# Shaping a nanobody against a cobinamide kinase

The target was the bifunctional adenosylcobinamide kinase/adenosylcobinamide-phosphate guanylyltransferase from Metabacillus fastidiosus.

Target sequence: MHFVCGGAFQGKKKWVKSFYKLDDEQCRCFNGYSELVFPDLSSCNGIVIIEGIEMMIQSFGSVNARQEFRSILEQWMDWILSSVQNKLIIIGCEIGMGIVPLEKENRVWRDIVGWCYQDIAARASRVDKVWCGLAERLK

Starting nanobody, numbered sequentially along its chain: QLQLVESGGGLVQAGGSMRLSCAASRNIRGLIVGWHRQAPGKQRELVAKIDVIGTAYADSVKGRFTISRDNTKNTVYLQMNSLKVEDTAVYYCAAFDIRRWKTYWGQGTQVTVSS

A model of the two together, with the target as the first chain:
């Protein structure tokens, strides 16, 4: 599992496609800003890119969001191992100004998304931070 | 086309170690490579895989098996330690080429663990 983080409009998805040399037809992309639903990967094969993971996390109720997200991560880790073809790339925006309306950007959701990012990073084989189209490998 | 040739299988006592090799006919840098095994009467299972970013292991082999690669030799290895009788299987190397969207299979190597 590859986790790619950075600020809004830093070219994270473009960097991922260049890093893996992927055409649009060589991957299945899910966007949390388009649909607030965690994808069921069991019907997918090959390369999956999930962007806007912070929006998908915010679709949970705040009480158990971290535990519900950990359950999703375990299902995705099982999917990765189910075939040699399967690869998961998760793209997340750093929480701050510009990714959630200011009125809805509160301390609770910043903390929850931050904790979920720690859970992703702990399970990822590689973590990169992208800034201005350039990546710094963190793990 | 990509050809994969497994080697290093054979007979080993329980608790022993064995190293399998998967030699590729060309550069493996862009490939996802996995070791699979099929025991008699069972479905084939992926036990370990490696790519440019890291490795993944089945729970049944975690801590005992290690996948690695040598890009200069175009070879992927499976180091198997603390072998159990239930590890007895034919072991297959497979490689997925993302750019061609194709999986290539080796012919397999027998591993037999005796008690």
């Amino acid at each position: 599992m590859h986790f790619v983080c950075g600020g809004a409009f830093q070219g994270k998805k473009k960097w991922v496609k260049s890093f893996y040399k992927l055409d649009d037809e060589q991957c299945r992309c899910f966007n949390g800003y388009s649909e607030l639903v965690f994808p069921d990967l069991s019907s997918c094969n090959g390369i999956v890119i999930i962007e806007g993971i912070e929006m998908m996390i915010q679709s949970f109720g705040s009480v158990n969001a971290r535990q519900e997200f950990r359950s999703i991560l375990e299902q995705w880790m099982d999917w990765i191992l189910s075939s040699v073809q399967n690869k998961l790339i998760i793209i997340g925006c750093e929480i701050g100004m510009g990714i959630v309306p200011l009125e809805k950007e509160n301390r609770v959701w910043r903390d929850i998304v931050g904790w979920c990012y720690q859970d992703i990073a702990a399970r990822a084989s590689r973590v990169d931070k992208v800034w201005c189209g350039l990546a710094e490998r963190l793990k | 086309q990509l050809q994969l040739v497994e080697s290093g299988g054979g007979l080993v006592q329980a608790g022993g170690s064995m190293r399998l090799s998967c030699a590729a006919s060309r550069n493996i840098r862009g490939l996802i490579v996995g070791w699979h095994r099929q025991a008699p009467g069972k479905q084939r299972e992926l036990v370990a895989k490696i790519d440019v970013i890291g490795t993944a292991y089945a729970d049944s082999v975690k801590g005992r098996f290690t996948i690695s690669r040598d890009n200069t030799k175009n070879t992927v290895y499976l180091q198997m330690n603390s072998l159990k009788v239930e590890d007895t299987a034919v072991y297959y190397c497979a490689a997925f080429d993302i750019r061609r969207w194709k999986t290539y299979w080796g012919q397999g190597t027998q591993v037999t663990v005796s008690s």

Every structure and binding outcome here came from prediction, not measurement.

## CDR2 and CDR3 at the target's Q85–K87 loop

D51R+F96L rendered the nanobody a far less potent binder in the prediction. In the starting design, binder D51 formed a salt bridge with target K87, and binder F96 rested against target Q85. The candidate could not be placed reliably on the target. Arginine would plausibly repel the lysine that aspartate had attracted, but this pair alone could not show which replacement did the damage. The starting design remained the incumbent, the best so far.

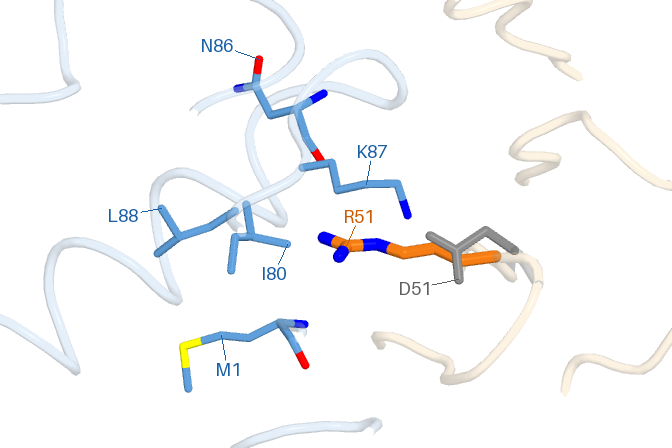
D51R is overlaid on the earlier pose near target I80, N86 and K87, with the old side chain gray, the new one orange and target residues blue. These views use one predicted model apiece and draw its polar contacts as dashes; a bond that most other predictions lack is treated as absent in the text.

## CDR1 and CDR2 near target K21 and S125

The G30D variant seemed, in the model, to bind more strongly than the incumbent. Glycine at this CDR1 position had made no consistent contact, whereas aspartate formed a salt bridge with target K21. Giving that loop lysine an oppositely charged partner probably explained the gain, and G30D was carried forward.

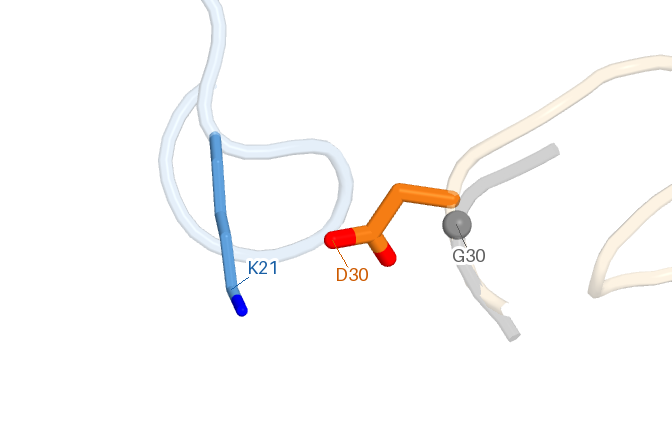
G30D is shown with target K21.

The binder was next altered by G54N, and its predicted grip loosened sharply. The CDR2 glycine had only grazed target S125, and with asparagine no dependable pose emerged. There may have been no room for a side chain, or the loop may have needed a backbone shape that glycine adopts most easily.

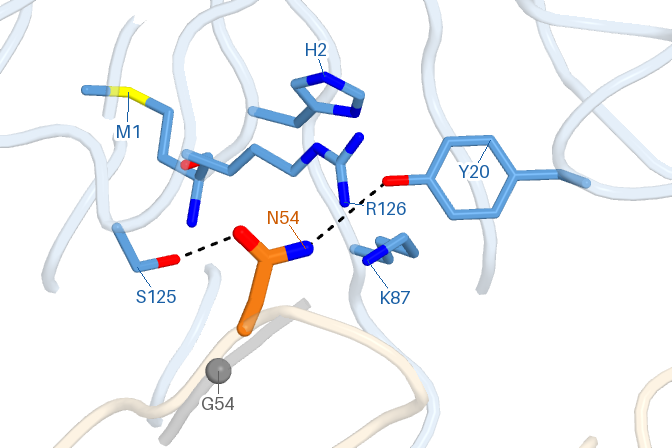
G54N is shown with target H2, Y20, S125 and R126.

The sequence containing L31D was predicted to bind more tightly. Neither leucine nor aspartate made a lasting contact from this CDR1 position, so the contacts did not explain the gain. The incumbent now carried G30D+L31D.

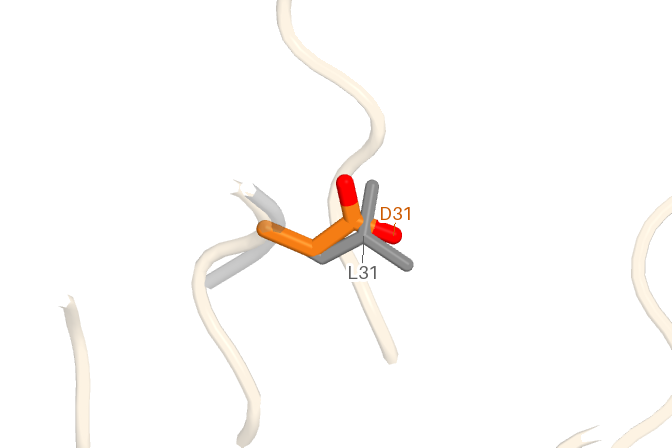
L31D is shown with no target residue close enough to draw.

## Packing at target Q85, F19 and Y20

Next came F96N, and computed affinity worsened greatly. The CDR3 phenylalanine had lain against target Q85, while the asparagine variant had no convincing placement. A small amide probably could not substitute for the ring's broad packing surface, even beside a polar partner.

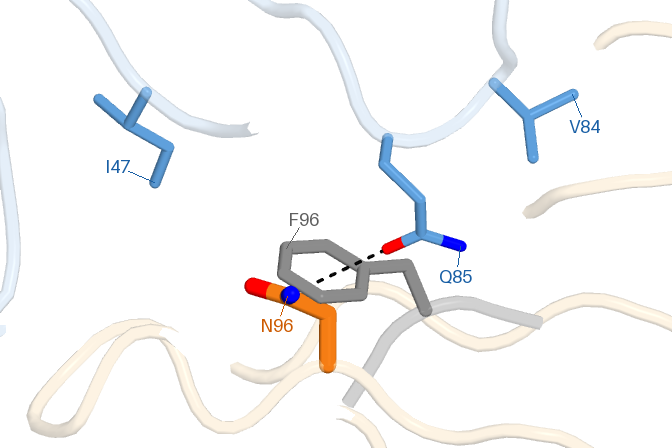
F96N is shown with target I47, V84 and Q85.

V52I+W101V made the binder more potent in the prediction. In CDR2, valine had touched target Y20, and the larger isoleucine reached both F19 and Y20 on that helix. In CDR3, valine kept tryptophan's contact with target Q26 but gave up target G46. Binder A56 also settled against target L81.

Fuller coverage of the aromatic pair was a plausible benefit, although neither replacement was tested alone. Both joined the incumbent.

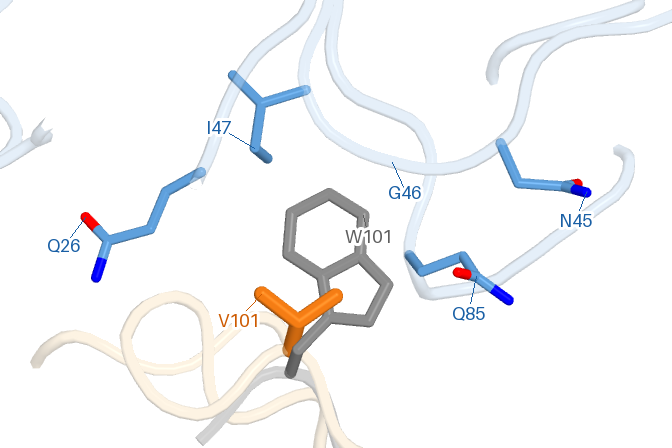
W101V is shown with target Q26, G46 and I47.

The F96L variant appeared to bind far less strongly than the incumbent when modelled. Phenylalanine's contact with target Q85 gave way to a complex with no trustworthy pose, suggesting that hydrophobicity alone was insufficient here. F96L could therefore have accounted for the earlier D51R+F96L result, leaving the effect of D51R unresolved.

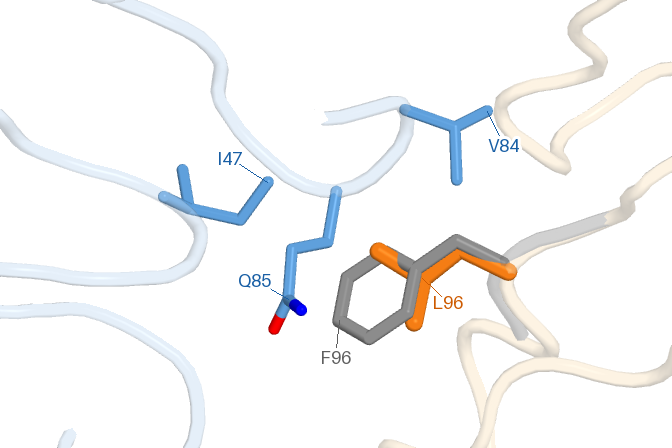
F96L is overlaid on the earlier pose beside target I47, V84 and Q85.

## CDR2 at the target's backbone and aromatic patch

Altering the binder by K49V greatly loosened its predicted grip. Lysine had hydrogen-bonded to the backbone of target I80, S83 and N86, where a helix gave way to a loop. Valine merely brushed target L81 and V84.

Binder I53 gained a contact with target K87 and binder F96 one with target V84, while binder A56 lost target L81. The new packing apparently could not replace a long side chain whose amino group could reach several backbone carbonyls.

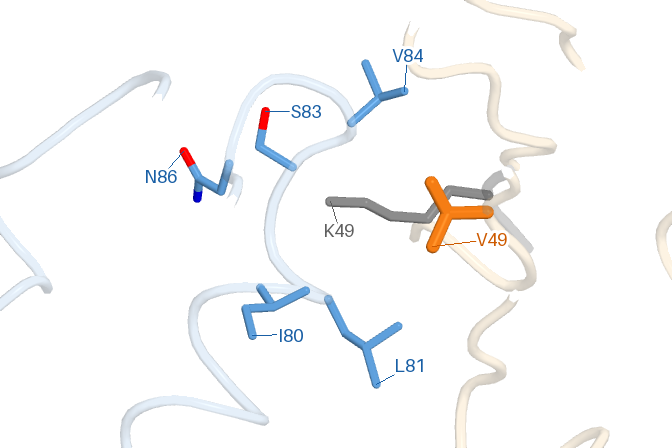
K49V is shown with target I80, L81, S83, V84 and N86.

The sequence containing D30Y+I53L bound far more loosely in the prediction. Binder D30 had paired with target K21, and binder I53 had nestled against target H2, F19, Y20 and R126. The candidate's placement was too uncertain to assign new contacts. Tyrosine removed the negative charge and leucine moved a side-chain branch, and either could have contributed.

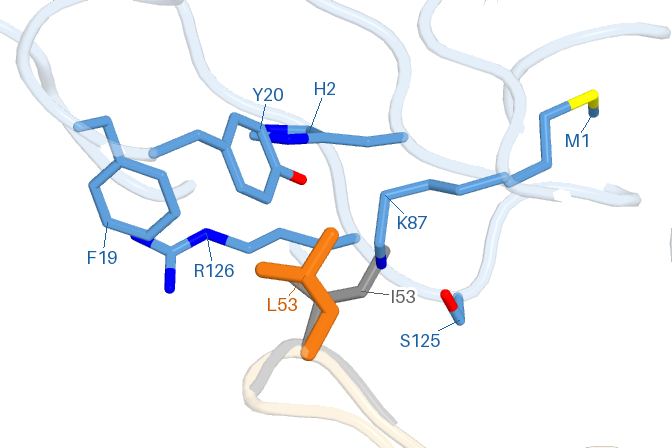
I53L is shown with target H2, F19, Y20 and R126.

With I52R+I53T, expected affinity fell steeply. Both isoleucines had packed against target F19 and Y20, and no reliable pose survived their replacement. A charged arginine and a smaller, polar threonine probably suited that aromatic surface poorly, though their effects could not be separated.

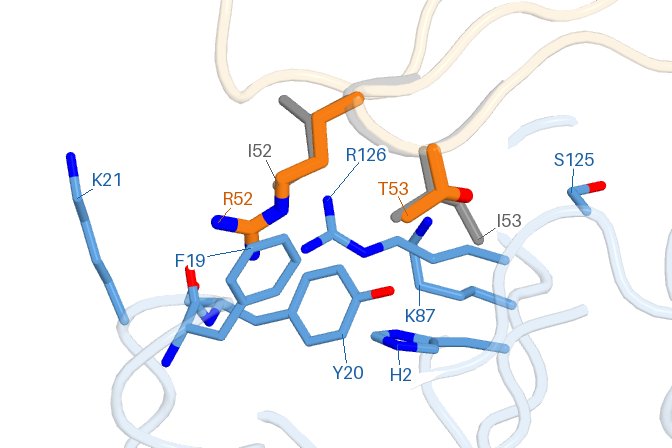
I52R+I53T is overlaid on the earlier pose near target H2, F19, Y20, K21 and R126.

## Around target L81–Q85 and K21

F96W left the binder far less potent in the model. Tryptophan retained target Q85 and added target V84, while binder T103 gained a hydrogen bond to target Q85. Binder A56, however, lost target L81. The larger ring may have shifted how the nanobody sat, but the contacts did not readily explain so large a decline.

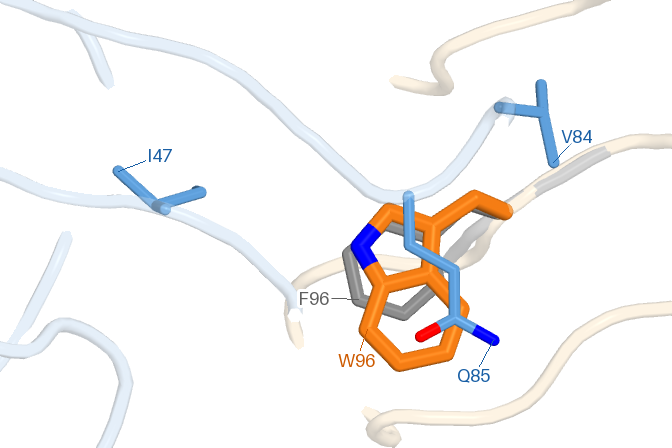
F96W is shown with target I47, V84 and Q85.

The D30K+A56F variant seemed, by prediction, to bind much less strongly than the incumbent. The salt bridge to target K21 became a close encounter between two positive charges. Phenylalanine at binder position 56 reached target M77 and I80 as well as L81, while framework residue L46 of the binder lost target S83. Repulsion was a plausible cause, although the bulky ring could also have carried a cost.

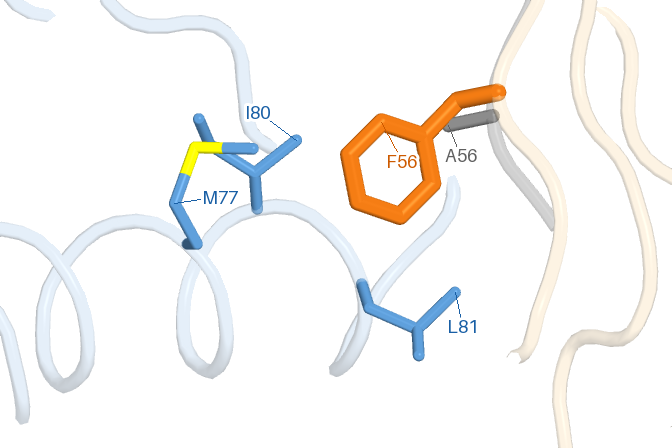
A56F is shown with target M77, I80 and L81.

The binder was then altered by F96T, which loosened its computed grip. Threonine still touched target Q85, and binder T103 gained a hydrogen bond to that residue. The loss was plain but smaller than with leucine, asparagine or tryptophan, so side-chain size alone did not account for this position's preferences.

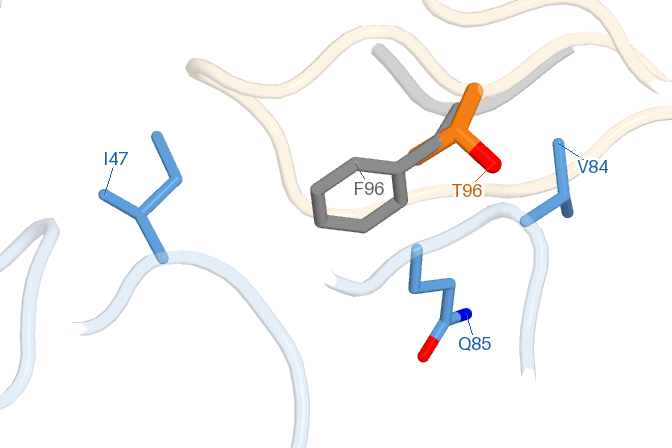
F96T is shown with target I47, V84 and Q85.

The sequence containing G34D+T55Q was predicted to bind more loosely. Binder G34 had only skimmed target V84, whereas aspartate packed against it and hydrogen-bonded to its backbone. At binder position 55, glutamine grazed target S125 just as threonine had.

Elsewhere, binder F96 and T103 gained target V84, and binder R99 gained target K21. Binder H36, L46 and A56 lost target V84, S83 and L81, respectively. The pair seemed to have traded existing packing for a less favorable arrangement.

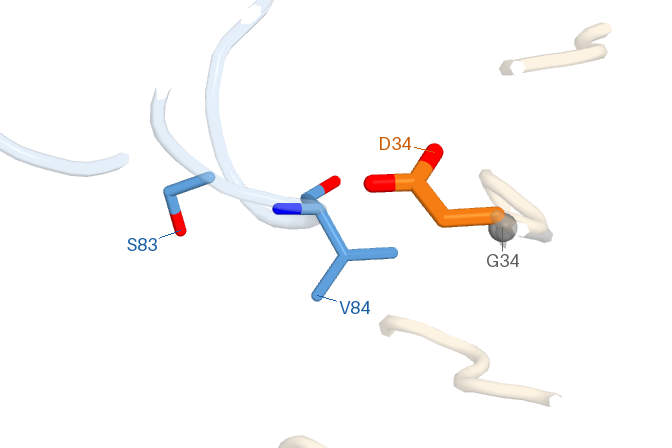
G34D is shown with target S83 and V84.

Next was I53L+F96H, and predicted affinity dropped sharply. Leucine kept isoleucine's target partners, and histidine touched target V84 as well as Q85. Yet binder D30 lost its salt bridge to target K21, binder R99 brought a positive charge near that lysine, and binder I52 lost target F19 and Y20. These indirect changes may have mattered most, but could not be assigned to either replacement.

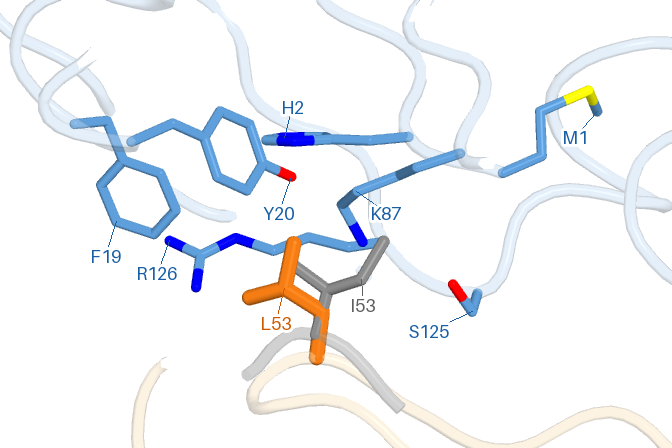
I53L is shown among target H2, F19, Y20 and R126.

A56V rendered the binder neither more nor less potent in the prediction. Valine added target I80 to alanine's contact with target L81. Binder K49 picked up target V84, while binder L46 lost target S83. The gains and the loss may have roughly cancelled, and the incumbent kept alanine.

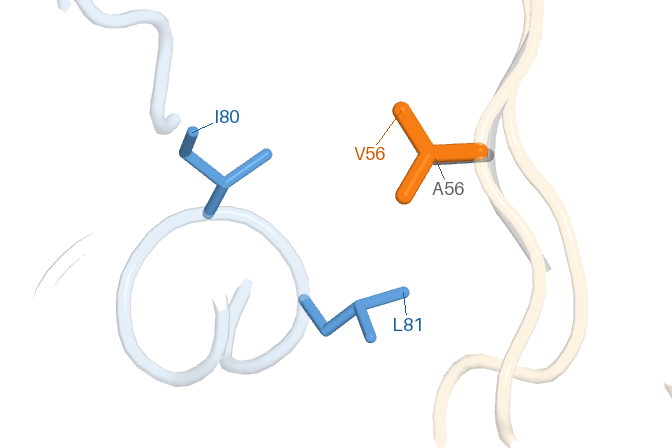
A56V is shown with target I80 and L81.

## The whole interface

The best design combined G30D+L31D+V52I+W101V. It had a confidently modelled interface and was predicted to bind far better than the starting nanobody.

Its sequence: QLQLVESGGGLVQAGGSMRLSCAASRNIRDDIVGWHRQAPGKQRELVAKIDIIGTAYADSVKGRFTISRDNTKNTVYLQMNSLKVEDTAVYYCAAFDIRRVKTYWGQGTQVTVSS

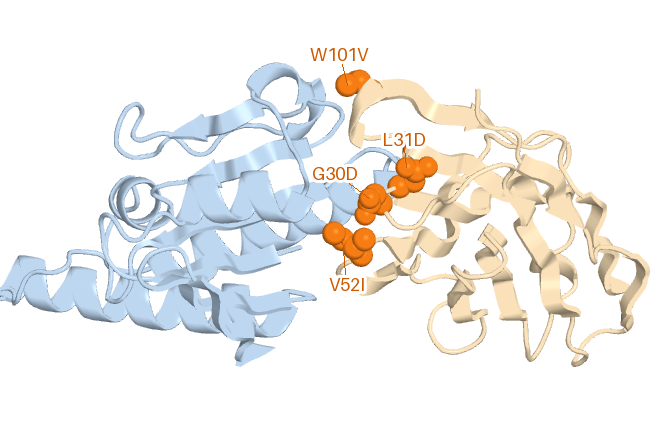
The final complex is shown with the target pale blue, the binder pale orange and side chains that differ from the start as orange spheres.

Along the target's I80–K87 stretch, the predictions favored lysine at binder position 49 for backbone hydrogen bonds and phenylalanine at position 96 against target Q85. Leucine, asparagine, tryptophan and threonine all fell short of that phenylalanine. Alanine or valine served at position 56 beside target L81. The best design also retained binder D51 opposite target K87, with packing from binder I32, H36 and L46, though their individual contributions were untested.

Around target F19–K21, the predictions favored aspartate at binder position 30 for the lysine, and designs with isoleucines at 52 and 53 for the aromatic rings. Binder D31 helped without a steady contact, while V101 was supported only together with I52.

The predictions argued against exchanging binder K49 for a short hydrophobic residue, replacing F96 or putting asparagine at position 54. More tentatively, because the evidence came from paired replacements, they disfavored positive charges facing the target's lysines, polar side chains on its aromatic patch and aspartate at binder position 34. Extra contacts were no guarantee of better predicted binding when existing ones were lost along the way.